Mutating an antibody Fv against a Metallosphaera JAB domain-containing protein

The target is a JAB domain-containing protein from Metallosphaera: MVHIKEKCGIIWNNRLIEIKNISSGSHDFLMDPEQFYRYIDGIQAIVHSHTELCSPSEEDLENMKVWRIPWIIASKSCIAAYLVTDVGVTQISIDPLFLEELKDFVMHLP

The starting Fv, with its heavy and light chains each numbered sequentially: VH: EVQLVESGAEVVKPGASVKMSCKASGYTSTDSFIHWIKQTPGQGLEWIGAIFLPIGKTSYTQKFKVKATLTSDKSSSTAYMQLSSLTSEDSAVYFCARTPPLNPSNLGYWGQGTSVTVSS VL: DIVMTQSPASLTVSLGQRATISCRASKSLRGVVATNLHWYQQRPGQPPKLLIYLASFLESGVPARFNGSGSGTDFTLNIHPVEEEDAATYYCQHFYRGIWTFGSGTKLEIK

Here is the predicted structure of the unmutated complex.
Amino acid sequence: MVHIKEKCGIIWNNRLIEIKNISSGSHDFLMDPEQFYRYIDGIQAIVHSHTELCSPSEEDLENMKVWRIPWIIASKSCIAAYLVTDVGVTQISIDPLFLEELKDFVMHLP
Amino acid sequence: EVQLVESGAEVVKPGASVKMSCKASGYTSTDSFIHWIKQTPGQGLEWIGAIFLPIGKTSYTQKFKVKATLTSDKSSSTAYMQLSSLTSEDSAVYFCARTPPLNPSNLGYWGQGTSVTVSS
Amino acid sequence: DIVMTQSPASLTVSLGQRATISCRASKSLRGVVATNLHWYQQRPGQPPKLLIYLASFLESGVPARFNGSGSGTDFTLNIHPVEEEDAATYYCQHFYRGIWTFGSGTKLEIK
Repeated sequence: MVHIKEKCGIIWNNRLIEIKNISSGSHDFLMDPEQFYRYIDGIQAIVHSHTELCSPSEEDLENMKVWRIPWIIASKSCIAAYLVTDVGVTQISIDPLFLEELKDFVMHLP
Repeated sequence: EVQLVESGAEVVKPGASVKMSCKASGYTSTDSFIHWIKQTPGQGLEWIGAIFLPIGKTSYTQKFKVKATLTSDKSSSTAYMQLSSLTSEDSAVYFCARTPPLNPSNLGYWGQGTSVTVSS
Repeated sequence: DIVMTQSPASLTVSLGQRATISCRASKSLRGVVATNLHWYQQRPGQPPKLLIYLASFLESGVPARFNGSGSGTDFTLNIHPVEEEDAATYYCQHFYRGIWTFGSGTKLEIK
């Protein structure tokens, strides 16, 4: 069984910044708070990887209720963005100019 | 429910300093910015700066970098703004505002305003 | 630095009609996802209140007669139908690189 640790990061001032995932579990993530707080003054979105699907997990949905900014979920096969509002989860657009950077973020996942 | 309560009105002399406070209460955690906004009578909103409560990280508009000093006491969920070397141009209402938890971009909660009058 | 210019500076609208308020940024507000542009209402003697976030999403408890739209440099707040309680000053606001910038403001009066 291959343990696959999710990559995570943020969009900071229109740039992707990888943040260390300090989670001990598979298929989840916990961003290193020291790195994360360094960028809090310019954060625009949360980014993390999935192995296959780009729909939010149950845990992602719970975290989106706390972090009510855009979320980007990326895998080798897809990229999607979401926002939680009072009426539920809405899929939102990603600017095409940034798709290559997001693909590079997940390129070397197993 | 998050509420922001600001300190009371101040009447001060030119050249003095004033320190006002903004106390947050309610269920929501401290992982947010507290902002300060100036409004001169009959005029618009002018952003002064913000402080990120967990670590005290600050950001200011260039105009206010010398005029204003932002501090906080996260144990009491209170942010402070000190204005120095006051002139008549500093007479205004000063609002504090807070972002929703972990959403730094918009100002979802506002205090009632602190009136500062600099009298000659 | 980004300057946010609103037009008109003031307008008077009949009860039940449409009010249209514009916000223009001096540079494109294009981002990876969603635009950090927000709208606030300030009634006389009150603090501002968030109406719309990320250009087009209504804040909780805000009536559906408020509508935000736009992208790039040009954004619009529409109010239809206008009600007596909408007499207020409206501000747009942008967040970028640790700076929160307010627009010049638009005063709406109801006749």

All structures and changes in binding described here come from prediction, not from measurement.

The first mutant carries heavy P104L with light Y53S, S60F and R97K, and its predicted affinity is lower than that of the template, the best design so far (here, the starting Fv). In CDR-H3, heavy P104 rests against target I43, whereas the leucine meets I40. Light F60 still touches target D86 but cannot make the serine's hydrogen bond. Light S53 gives up a faint contact, while light K97 holds target N13 as the arginine does. No single mutation can be blamed.

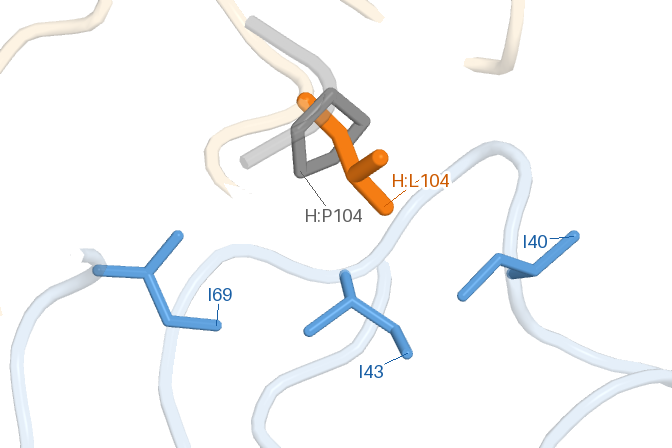
Heavy P104L near target I40, I43 and I69, with the old side chain gray, the new one orange and target residues blue. Dashes in these pictures mark polar contacts in a single prediction; the text follows the consensus of the predictions, so the two can differ.

With heavy F52K and P104A plus light R30M and L54Y, predicted affinity falls sharply. The complex cannot be modelled reliably, so only the old contacts offer clues. Heavy F52 lies against target Y37 and I40, a nonpolar surface that probably suits lysine poorly. Light R30 forms a salt bridge with target D95, which an uncharged methionine cannot replace.

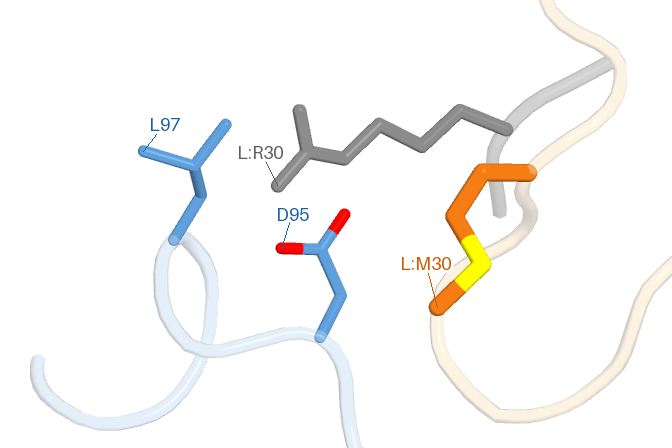
Light R30M with target D95 and L97.

Heavy L102P alone leaves predicted affinity about the same. Leucine and proline both sit against target W67, so this CDR-H3 contact seems to accept nonpolar side chains of quite different shape. The template keeps its leucine.

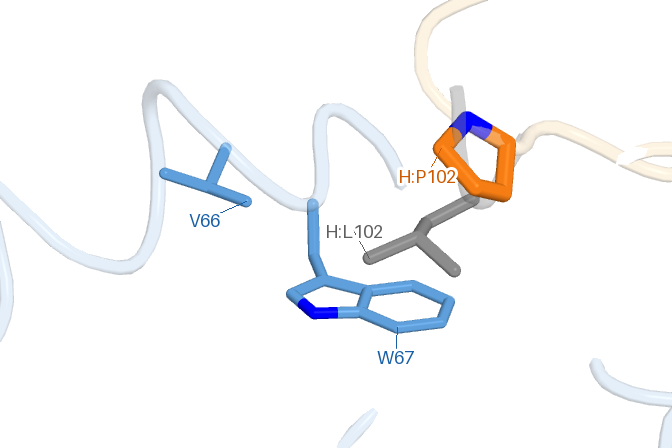
Heavy L102P beside target V66 and W67.

The next mutant combines heavy P101D and L102I with light L54I and G98E, and predicted affinity is much lower. Its placement on the target is uncertain, leaving the new contacts unknown. In the template, heavy P101 grazes target V66, and light G98 makes a backbone-to-backbone hydrogen bond with target D41. The mutations could thus put one negative charge by a nonpolar residue and another by an acid, though either isoleucine may also contribute.

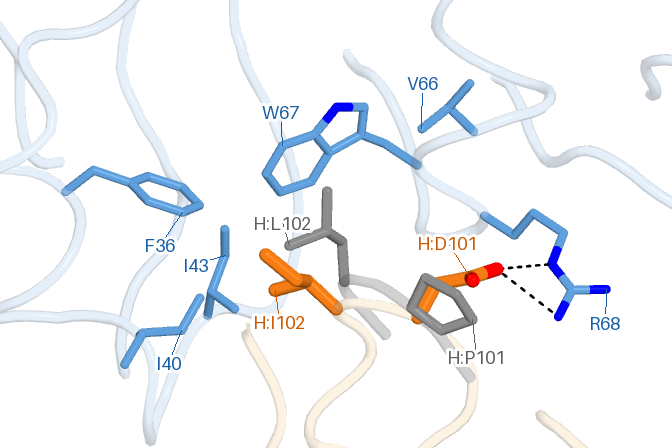
Heavy L102I and P101D among target F36, I40, I43, V66, W67 and R68.

Light L54F raises predicted affinity. This CDR-L2 residue contacts target P70 and L83 both before and after the mutation. Since the partners are unchanged, the likely explanation is that a broad aromatic ring covers the same nonpolar patch more fully. This mutant becomes the template.

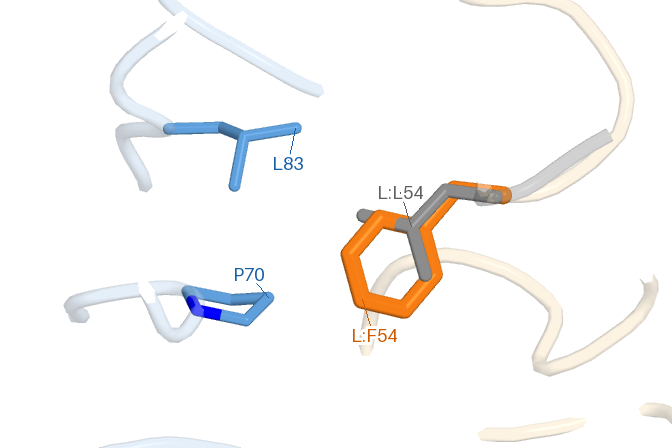
Light L54F against target P70 and L83.

When heavy F33T joins light V32N, V33Y and F95H, predicted affinity falls steeply. No dependable model of the complex emerges, but the template shows what is at stake. In CDR-L1, light V32 nestles against target I11, N14 and F98, and light V33 against P70, I72 and I94. The two phenylalanines between them cover target I40, D41 and G42. Making all four residues more polar while changing their shapes plausibly disrupts several patches at once.

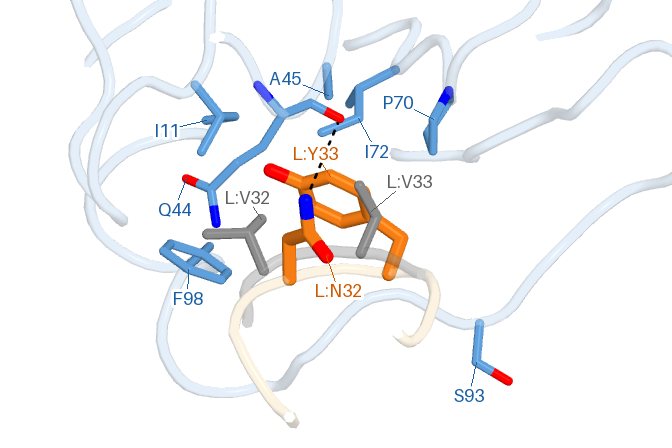
Light V33Y and V32N amid target residues including I11, P70, I72 and F98.

For heavy I55V with light F57T, predicted affinity is lower. The valine preserves the CDR-H2 contact with target Y37. Light F57 lies across target L83 and T85, which the smaller threonine hardly reaches. That lost coverage is the more visible cause, although the two mutations are not tested separately.

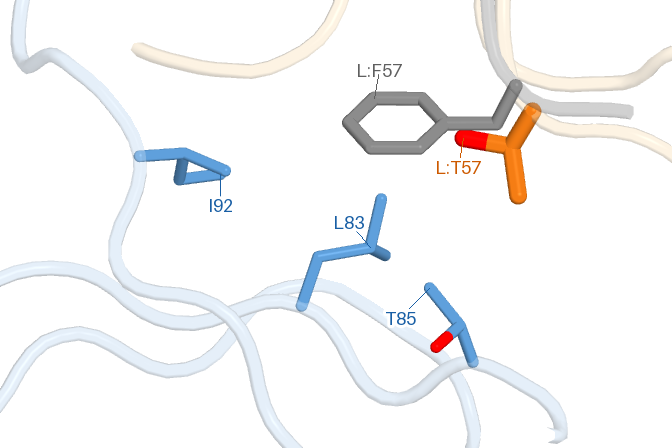
Light F57T with target L83, T85 and I92.

Light G98Y, in CDR-L3, lowers predicted affinity. The tyrosine leans on target D41, but the glycine's backbone hydrogen bond to that residue disappears, and heavy N103 no longer packs against target R68. The added side-chain contact apparently does not repay these losses.

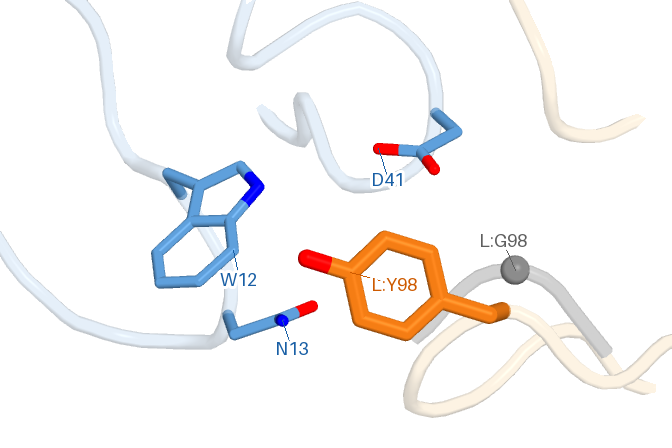
Light G98Y near target W12, N13 and D41.

With heavy N103Y, predicted affinity falls. The asparagine hydrogen-bonds to the backbone of target R68 and touches R68 and I69. The tyrosine lies against I69 and P70 without that bond. A short polar side chain seems better matched to this stretch of target backbone than a long aromatic one.

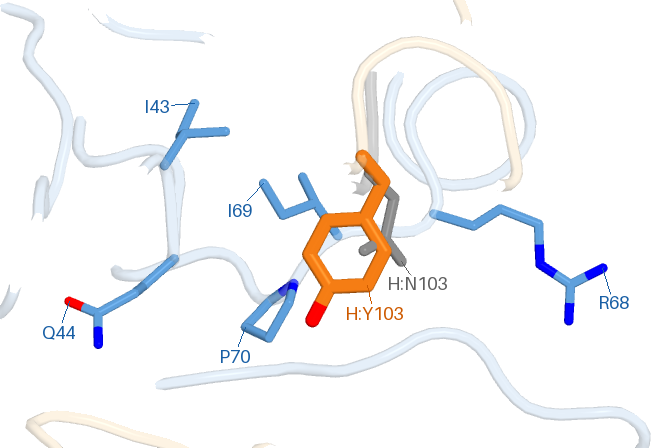
Heavy N103Y with target I43, Q44, R68, I69 and P70.

Heavy P104A, now on its own, gives lower predicted affinity. The proline's contact with target I43 is gone, and the alanine only brushes I69. Heavy N103 also loses its contact with target I69, as does light R30 with target L97. Because proline restricts the backbone, it may help shape CDR-H3 as well as supply nonpolar surface.

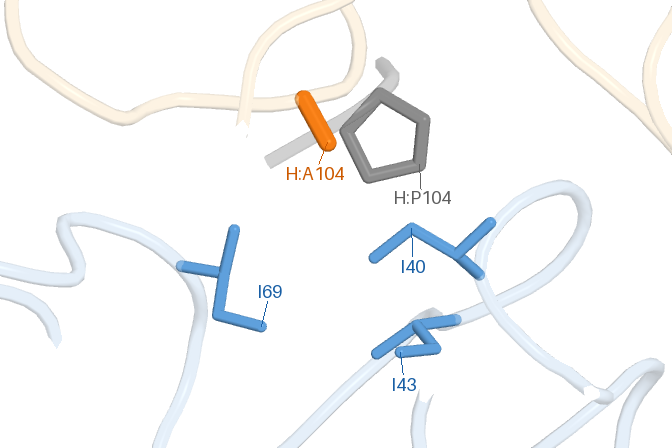
Heavy P104A near target I40, I43 and I69.

Light G31A and R97N come as a pair, and predicted affinity rises. In the current template, light R97 simply rests on target N13, whereas the asparagine adds a hydrogen bond to it. Light residue 31 only skims target N14, Q44, D95 and F98, whether it is glycine or alanine. The new bond is a plausible source of the gain, but alanine could also steady CDR-L1. Both mutations join light L54F in the template.

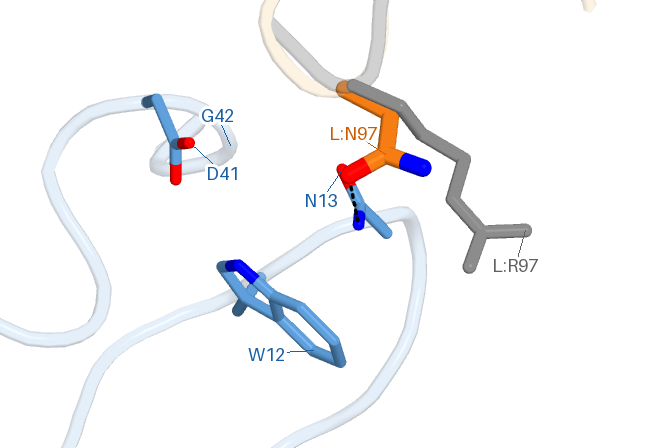
Light R97N with target W12, N13, D41 and G42.

A mutant with heavy D31W and light V33L has lower predicted affinity. In CDR-H1, heavy D31 hydrogen-bonds to target Y37, and the tryptophan trades this for contact with target P33. Heavy P54 loses touch with Y37 too. Light L33 keeps target P70 and I72 but meets I92 in place of I94. Either the looser hold on Y37 or the leucine's altered fit could be responsible.

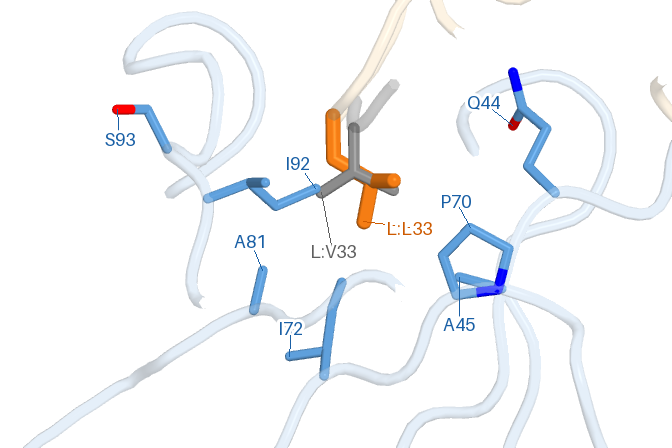
Light V33L among target residues including P70, I72 and I92.

Heavy N106L together with light G98K leaves predicted affinity essentially unchanged. The leucine reaches target R68, where the asparagine has no stable partner. The lysine lies against target D41 and, unlike the earlier tyrosine, retains the backbone hydrogen bond, so glycine is not required for it. Further contacts appear elsewhere, yet the contacts do not explain why no gain follows. The template stays as it is.

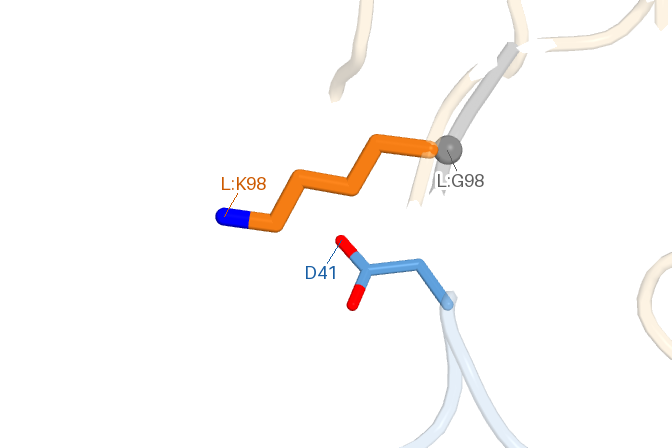
Light G98K beside target D41.

Light V33Q makes predicted affinity fall a long way. The valine's contacts with target P70, I72 and I94 all vanish, and the glutamine makes only a glancing contact with Q44. As a single mutation, this is good evidence that the position matters. A polar amide probably fits badly in a hydrophobic patch that offers little to hydrogen-bond with.

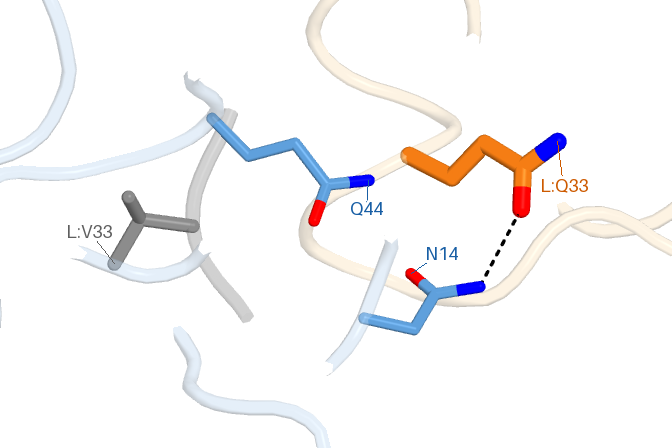
Light V33Q with target N14 and Q44, the old binder superimposed on the new pose.

Heavy L102F and N106L are combined with light N36H and G98K, and predicted affinity is higher. Heavy L102 touches target F36 and W67 in this template, and the phenylalanine extends that reach to Y37 and I40. Light N36 scarcely meets target Q44, whereas the histidine hydrogen-bonds to its backbone and packs against Q44 and I69. Heavy L106 and light K98 repeat their earlier contacts. Since that pair is neutral by itself, the gain probably depends on heavy F102, light H36 or both, and it comes even though heavy D31 loses its bond to target Y37. All four mutations enter the template.

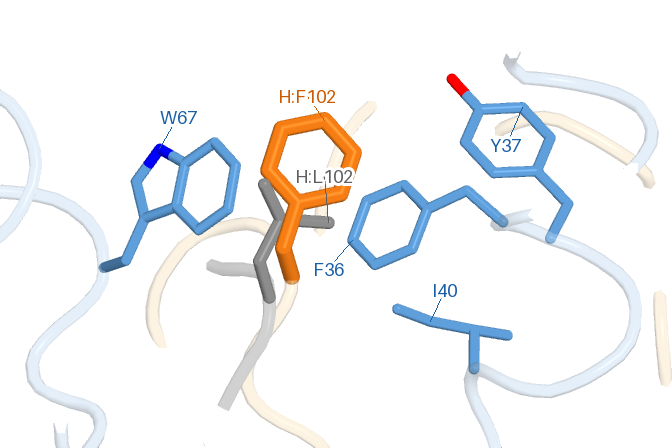
Heavy L102F with target F36, Y37, I40 and W67.

With light A31D, predicted affinity is far lower. Both residues make only marginal contact with target N14, Q44 and D95, and the aspartate no longer grazes F98. Repulsion from target D95, or the cost of partly burying a charge, may be the cause. Heavy F33, F52 and P54 also change or lose partners, suggesting that the whole Fv shifts. A residue that touches little is not necessarily free to vary.

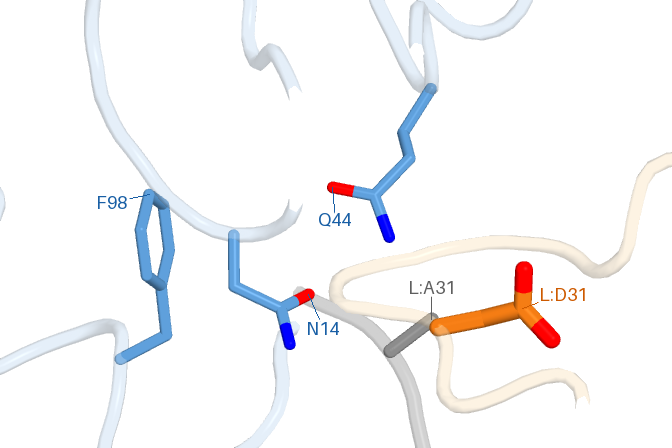
Light A31D near target N14, Q44 and F98.

The best design overall carries heavy L102F and N106L with light G31A, N36H, L54F, R97N and G98K. Its predicted affinity is much higher than that of the starting Fv, and its interface is modelled with confidence.

Its sequence is: VH: EVQLVESGAEVVKPGASVKMSCKASGYTSTDSFIHWIKQTPGQGLEWIGAIFLPIGKTSYTQKFKVKATLTSDKSSSTAYMQLSSLTSEDSAVYFCARTPPFNPSLLGYWGQGTSVTVSS VL: DIVMTQSPASLTVSLGQRATISCRASKSLRAVVATHLHWYQQRPGQPPKLLIYFASFLESGVPARFNGSGSGTDFTLNIHPVEEEDAATYYCQHFYNKIWTFGSGTKLEIK

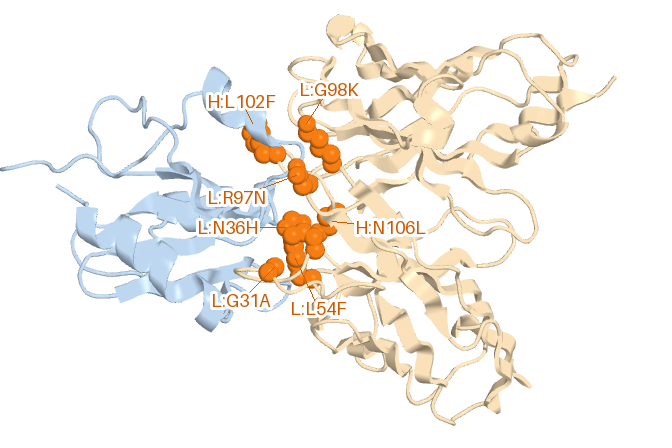
The whole final complex, with the target pale blue, the binder pale orange and side chains that differ from the start as orange spheres.

Against this target, the predictions favor well-fitted nonpolar side chains on several hydrophobic patches. On the light chain, that means valine at 33 against target P70, I72 and I94, probably valine at 32 against I11 and F98, and phenylalanines at 54 and 57 around target L83. On the heavy chain, it means proline at 104 against target I43. The best design also has phenylalanines at heavy 33, 52 and 102 around target I40, though their support comes only from combined mutants.

Around these patches, the favored design makes specific polar contacts. Heavy N103 and light H36 bond to the target backbone, light N97 to target N13, and the backbone of light 98, as glycine or lysine, to target D41. Heavy K57 and light R30 supply positive charges for target D41 and D95, respectively. The predictions argue most strongly against glutamine at light 33 and aspartate at light 31. They also disfavor replacing heavy P104, and placing tyrosine at heavy 103 or light 98, where the added bulk costs a hydrogen bond.